# Editing a minibinder against a Treponema zinc finger domain protein

The surface this binder covers is a strip of aromatic and aliphatic side chains bordered by acidic ones. It belongs to a DNA topoisomerase type IA zinc finger domain-containing protein from Treponema, and the sequence here may be just one domain of it.

Target sequence: MELVTDEKIKTKVLYSELKEYGFKLDSRVRCIHCGRPFQGKGLRVFREGESHFVYCKFPDCDGSIIDIVAEDDEDFAEIFPVS

Starting binder, 67 residues: GKFEPEVWRPIVREMSWEEFKRLKRDVREDHHAAVRRGDRKRRRELHRFVKIVFAEFRRAQEERAAS

Predicted structure:
């Protein structure tokens, strides 16, 4: 897999991927793997052949698009401690 | 074992973090396969599954820490 650095390609992929889960590029989201919040457009995009995979903003986190929830998601707001 | 939330809720409550990480890896592999074949319905199902079972897992962790 290679990191997508072309901002036009990255934005196009993220718009489509986030839309699948009801988010926009500027939506505030949270990765439940690491608990950190960020904007949806901060997600990282990787390419493998003709496929794209979407991962958490932070390189030290193994979270992916399936770990992304709304920042204010009621199921997770009380679970992740704020330090 | 196709990651049905109601089957997995009670199971994940008993898991260690290491066991839960293994479950998440298996789910991620299924998600990658769904991406490769263009299965958008399955991708949404797996996202919902992770959301439900992670919430259950973390609640159980917090309950144990509080006692």
């Amino acid at each position: 897999m290679e990191l997508v650095t072309d901002e036009k390609i990255k934005t196009k992929v993220l718009y489509s991927e986030l839309k699948e889960y009801g988010f926009k590029l500027d939506s505030r989201v949270r990765c439940i793997h690491c608990g950190r919040p960020f904007q949806g457009k901060g997600l990282r995009v990787f390419r493998e052949g003709e496929s794209h995979f979407v991962y958490c903003k932070f390189p030290d986190c193994d979270g992916s698009i399936i770990d992304i929830v709304a920042e204010d998601d009621e199921d997770f707001a009380e679970i992740f401690p704020v330090s | 074992g196709k990651f049905e939330p109601e089957v997995w809720r009670p199971i994940v409550r008993e898991m260690s973090w290491e066991e839960f990480k293994r479950l998440k890896r298996d789910v991620r592999e299924d998600h990658h396969a769904a991406v490769r074949r263009g299965d958008r319905k399955r991708r949404r199902e797996l996202h919902r599954f992770v959301k439900i079972v992670f919430a259950e897992f973390r609640r159980a962790q917090e309950e144990r820490a509080a006692s």

All structures and binding effects described here are computed predictions, and none has been measured in the laboratory.

The binder lays its second and third helices across the target. Its H31, H47 and V50 gather around target I66, its H32, V35 and R36 cover target F53, and its K51, F54, A55 and R58 meet the patch formed by target I32, F76 and I79. Around them, binder lysines and arginines pair with target carboxylates. Each design is made from the baseline, the best design so far, and compared with it. Edits always refer to binder residues.

## Design 1: V35->W and F54->I

With V35->W and F54->I, the design is predicted to underperform the starting baseline by a wide margin. The tryptophan, on helix 2, keeps valine's contact with target F53 and extends to S51. The isoleucine, on helix 3, stays on target I32 and adds F76. Elsewhere some contacts form, but binder H32 loses its hydrogen bond to target Y55. The bulky indole may disturb that neighbour, though the two edits cannot be separated. Neither is kept.

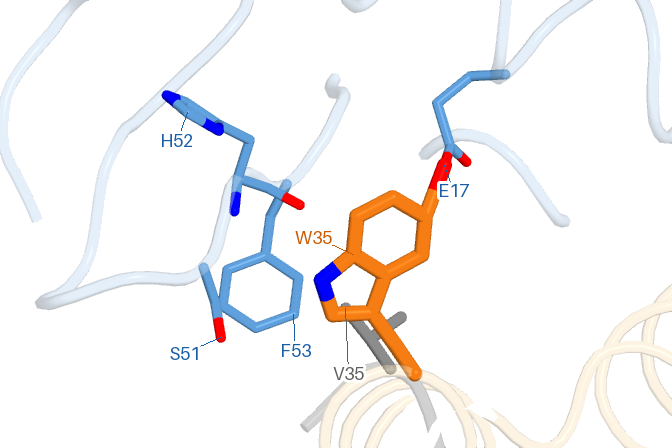
V35->W beside target S51, H52 and F53, with the old side chain gray, the new one orange and target residues blue. Each close-up shows one of several predicted models, with close polar atoms joined by dashes; only those that persist from model to model count as bonds in the text.

## Design 2: H31->N

What H31->N produces is tighter predicted binding. Histidine and asparagine both rest against target I66 from helix 2, but with asparagine there, binder V27 also reaches I66, and binder K21 and K24 settle against target H33. Binder A55 slips off target F76. My reading is that the smaller polar side chain lets helix 2 sit more snugly. This design becomes the baseline.

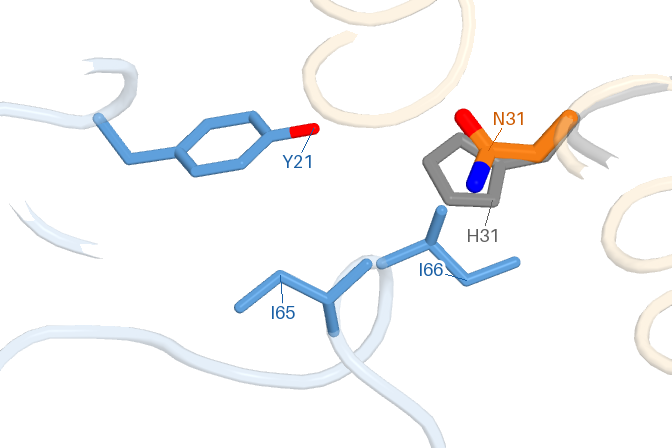
H31->N with target Y21, I65 and I66.

## Design 3: H32->Y and F54->Y

A quick look at H32->Y with F54->Y: the pair seems to hurt predicted binding badly. Y32 still lies on target F53 and hydrogen-bonds to target Y55, which the histidine leaned against. In this baseline F54 touches target I32, F76 and F80, whereas Y54 meets I32 and H33. Binder R28 also loses its salt bridge to target D62, and binder V35 leaves target F53. Two enlarged rings may shift the whole fit, but neither can be blamed alone. The baseline stands.

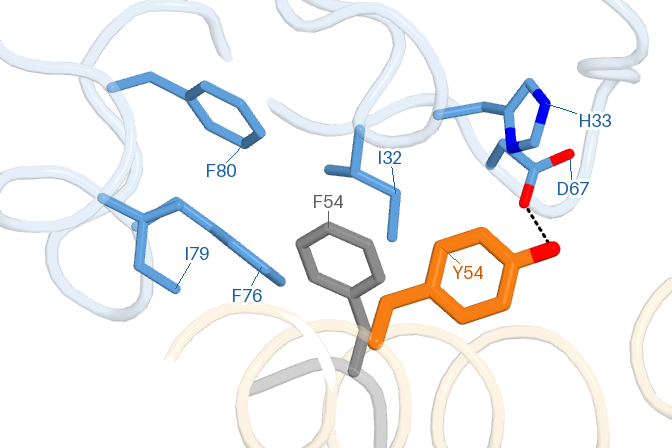
F54->Y among target I32, H33, F76 and F80.

## Design 4: F54->V and A55->V

Set against the baseline, F54->V with A55->V is predicted to outperform it by a long way. V54 holds target I32 and F76 but gives up F80, which binder R58 picks up. Next door, A55 only grazed target D75 and F76, while V55 sits firmly on F76 and I79.

The pair seems to spread nonpolar contact along helix 3, which would suit this hydrophobic patch, and the credit belongs to the two together. The gain comes even though binder R28 loses its salt bridge to target D62. Both valines join N31 in the new baseline.

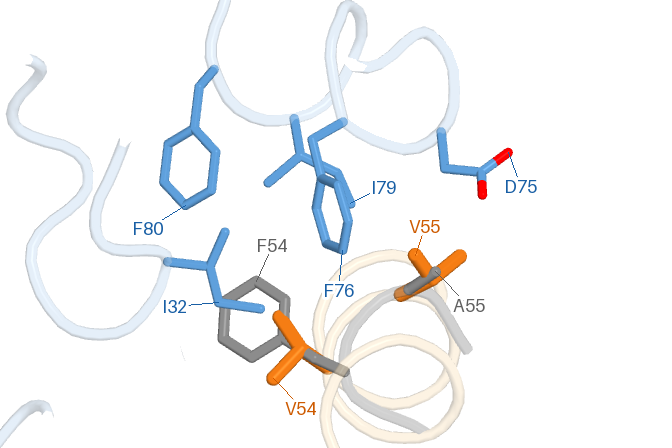
F54->V and A55->V facing target I32, F76, I79 and F80.

## Design 5: R43->Q

R43->Q yields essentially unaltered binding in the prediction. The arginine on helix 3 forms a salt bridge with target E17, and the neutral glutamine merely brushes E17 and Y21. Binder R40 takes over the pairing with E17, which probably cushions the loss. The edit is not carried forward here.

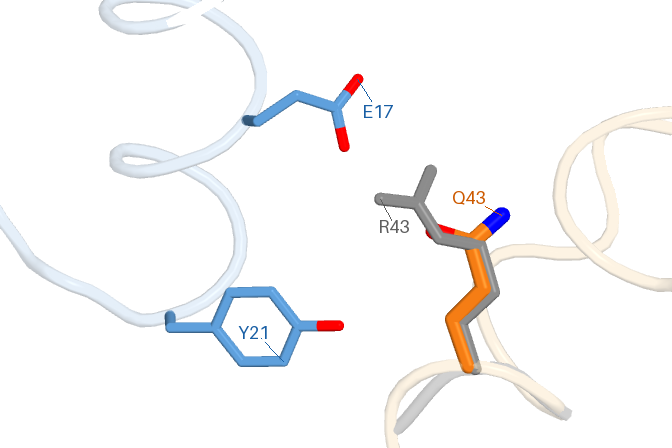
R43->Q near target E17 and Y21.

## Design 6: H47->L and V54->M

H47->L with V54->M looks very damaging to modelled binding. Leucine preserves the packing against target Y21 and I66, but it cannot make histidine's hydrogen bond to the backbone of target I68. Methionine touches target I32 and F76 as valine did, yet binder V55 and R58 lose target I79 and F80, respectively. A stranded backbone polar group or crowding by the longer side chain could each be responsible. Both edits are dropped.

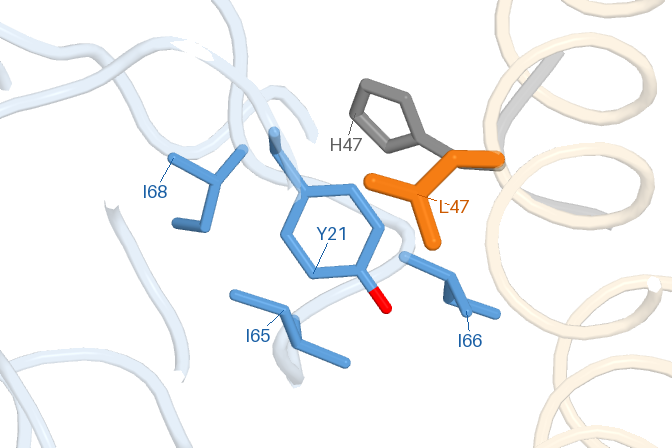
H47->L with target Y21, I66 and I68.

## Design 7: K24->L and K51->L

The design carrying K24->L and K51->L falls far below the baseline in predicted binding. K24, on helix 2, hydrogen-bonds to target H33 and pairs with D67, while leucine retains only packing against H33. K51, on helix 3, lies across target V69 and F76 and ends at D73, while leucine keeps only F76.

Each lysine offers a nonpolar stem and a charged tip, and leucine can imitate only the stem. Losing two salt bridges on an acidic surface is the likely cost, though its division between the sites is unknown. The lysines stay.

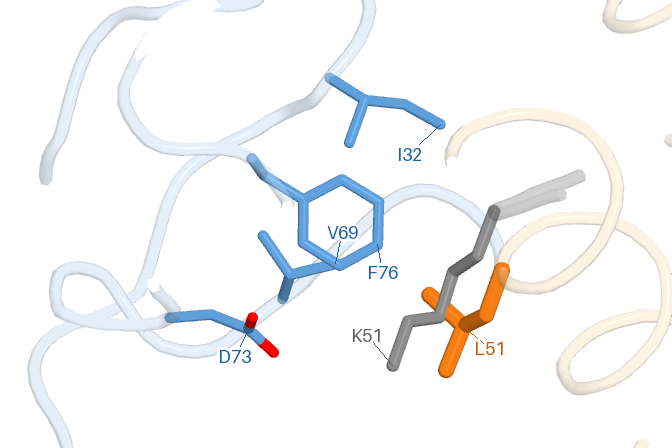
K51->L beside target V69, D73 and F76.

## Design 8: K24->V, V35->D, V55->N and R58->K

What K24->V, V35->D, V55->N and R58->K produce together is much weaker predicted binding. The complex cannot be modelled reliably, so there are no new contacts to read. Judging from the old ones, V24 removes the charge facing target D67, D35 puts a carboxylate by target F53, and N55 brings a polar amide to target F76 and I79. K58 keeps the charge of the arginine that lay on target I79 and F80. Any of these could contribute, and none is retained.

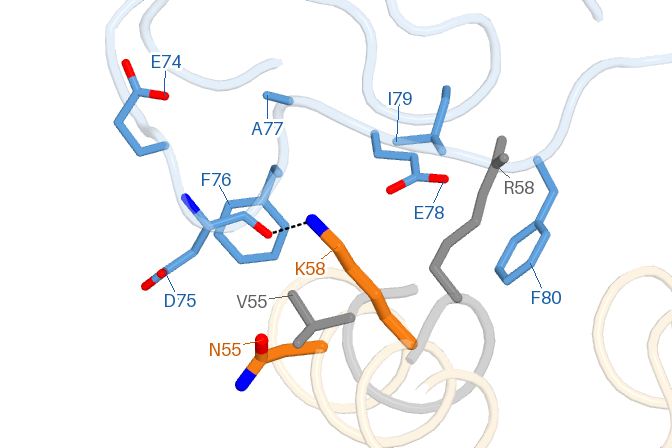
R58->K and V55->N with target F76, I79 and F80.

## Design 9: R36->K

On a quick pass, R36->K seems neutral for predicted binding. Lysine reproduces both of arginine's interactions from helix 2, the salt bridge to target E48 and the packing against F53. A long, positive side chain of either kind appears sufficient. The baseline keeps R36.

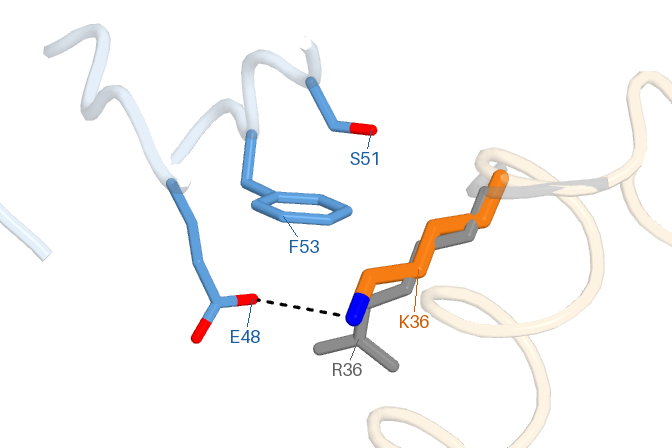
R36->K next to target E48, S51 and F53.

## Design 10: E62->L

With E62->L, the design is predicted to match the baseline. Glutamate, late in helix 3, hardly reaches target E78 and I79, whereas leucine makes real contact with I79. However, binder V55 loses that same residue, and binder K51 loses its salt bridge to target D73. The gains and losses may simply cancel, and the edit is left behind.

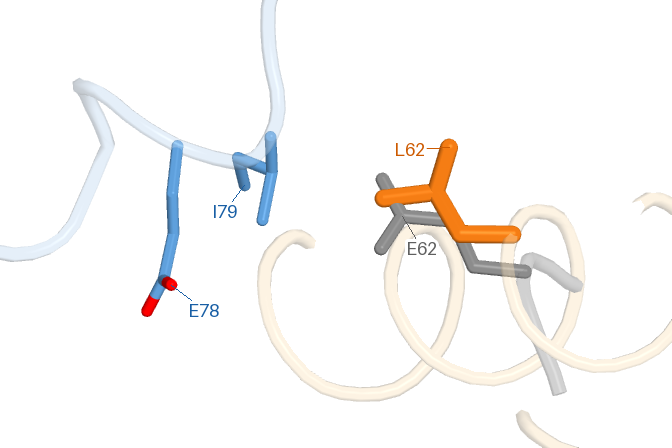
E62->L near target E78 and I79.

## Design 11: R44->K

R44->K leaves computed binding about where it was. In this baseline the arginine on helix 3 only skims target E20, and lysine does the same. With the charge preserved and so little contact at stake, there is presumably little to change. R44 remains.

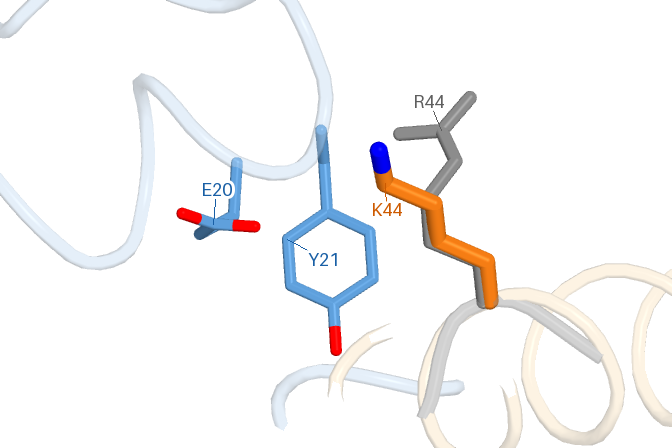
R44->K with target E20 and Y21.

## Design 12: K41->R and R43->Q

K41->R with R43->Q appears to make little difference to predicted binding. Position 41 on helix 3 has no persistent contact with the target as either residue. Q43 again gives up the salt bridge to target E17, and binder R40 again steps in. The baseline is unchanged.

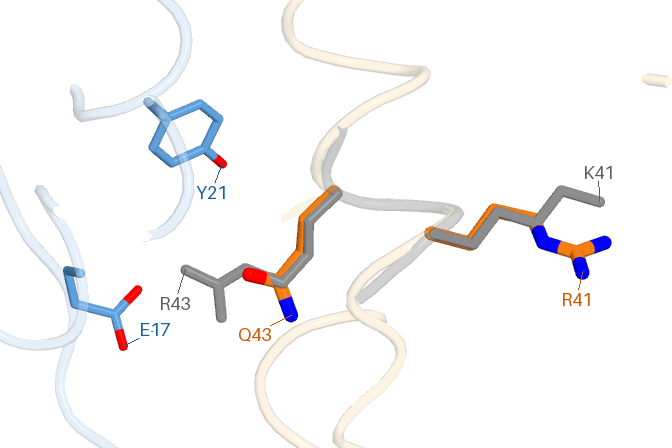
R43->Q and K41->R, shown with target E17 and Y21.

## Design 13: P5->V, R43->Q, V53->T and V54->Y

The set P5->V, R43->Q, V53->T and V54->Y is predicted to outperform the baseline. Positions 5, on helix 1, and 53, on helix 3, make no lasting target contact before or after, and Q43 hands target E17 to binder R40 as before. The conspicuous change is at 54, where valine reached target I32 and F76 and tyrosine also covers I79 and F80, while binder V55 lets go of I79.

Fuller coverage of the patch is a plausible cause, although the edit is not isolated. Tyrosine sat differently in design 3, alongside binder Y32 and A55, so its value probably depends on its surroundings. All four edits enter the baseline.

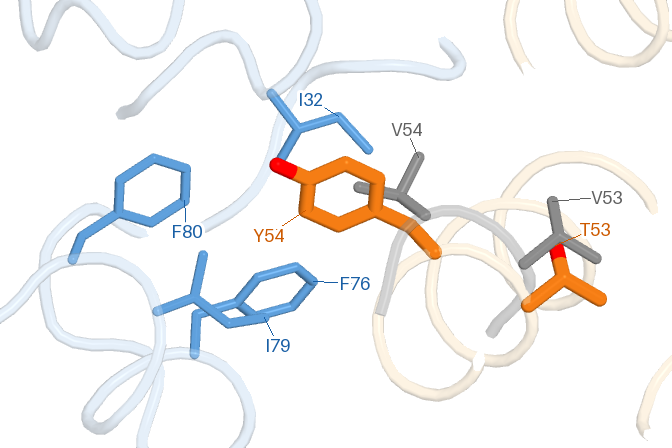
V54->Y and V53->T with target I32, F76, I79 and F80.

## Design 14: R44->M and R58->M

What R44->M and R58->M give is much the same predicted binding. R44, which in this baseline forms a salt bridge with target E20, becomes a methionine lying against E20 and Y21. Binder R40 loses its own bridge to E20 as well. M58 rests on target I79 just as arginine did, suggesting that the aliphatic stem is what counts there. Added packing may offset the lost charge pairs. Neither edit is adopted.

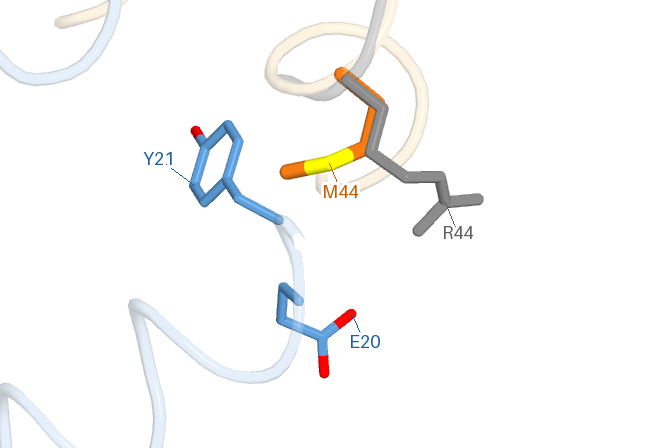
R44->M beside target E20 and Y21.

## Design 15: K2->R and Y54->F

At a glance, K2->R with Y54->F seems neutral for modelled binding. Position 2 lies in a loop with no regular partner on the target. Phenylalanine contacts target I32, F76, I79 and F80 just as tyrosine does, so the ring probably does the work and the hydroxyl adds little. The baseline retains K2 and Y54.

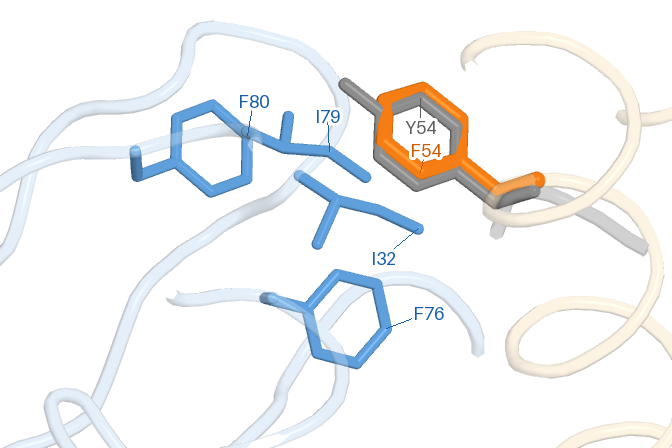
Y54->F among target I32, F76, I79 and F80.

## Design 16: E19->D and Q43->R

With E19->D and Q43->R, the design stands level with the baseline in the prediction. Neither acid at position 19 on helix 2 engages the target consistently. R43 recovers its salt bridge to target E17 while binder R40 releases it, again suggesting that either arginine can serve. Neither edit is kept.

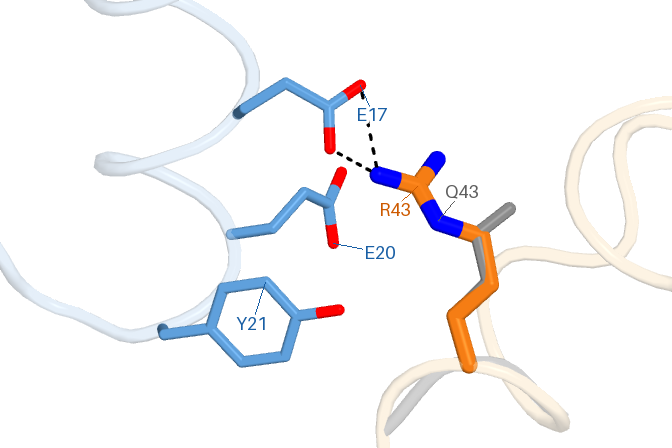
Q43->R near target E17, E20 and Y21.

## The final design and what the target wants

The best design overall is design 13, predicted to bind far better than the start and modelled with a confident interface. Relative to the start it carries P5->V, H31->N, R43->Q, V53->T, F54->Y and A55->V.

Final sequence: GKFEVEVWRPIVREMSWEEFKRLKRDVREDNHAAVRRGDRKRQRELHRFVKITYVEFRRAQEERAAS

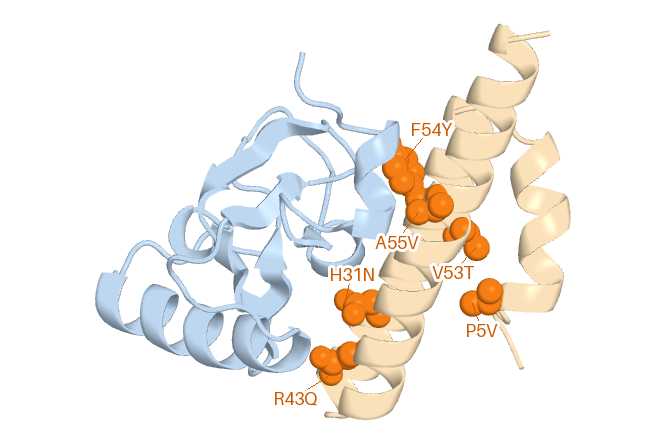
The whole final complex, with the target pale blue, the binder pale orange and side chains that differ from the start as orange spheres.

The predictions favor hydrophobic cover of target I32, F76, I79 and F80, best supplied here by tyrosine or phenylalanine at binder position 54, valine at 55 and a long side chain at 58. Around target I66 they favor the compact asparagine over histidine at binder position 31, accompanied by V27, V50 and an H47 that hydrogen-bonds to the target backbone. Over target F53, the best design retains binder H32 and V35, with arginine or lysine serving equally at 36.

Along the acidic border, the favored arrangement pairs binder K24 with target D67, K51 with target D73 and R28 with target D62, while binder positions 43 and 44 tolerate neutral residues. The changes to avoid were all tried in combination, so they are cautions: stripping the charges from 24 and 51, removing the hydrogen bond at 47, enlarging 32 or 35, and placing polar side chains at 35 or 55 against the target's aromatic rings.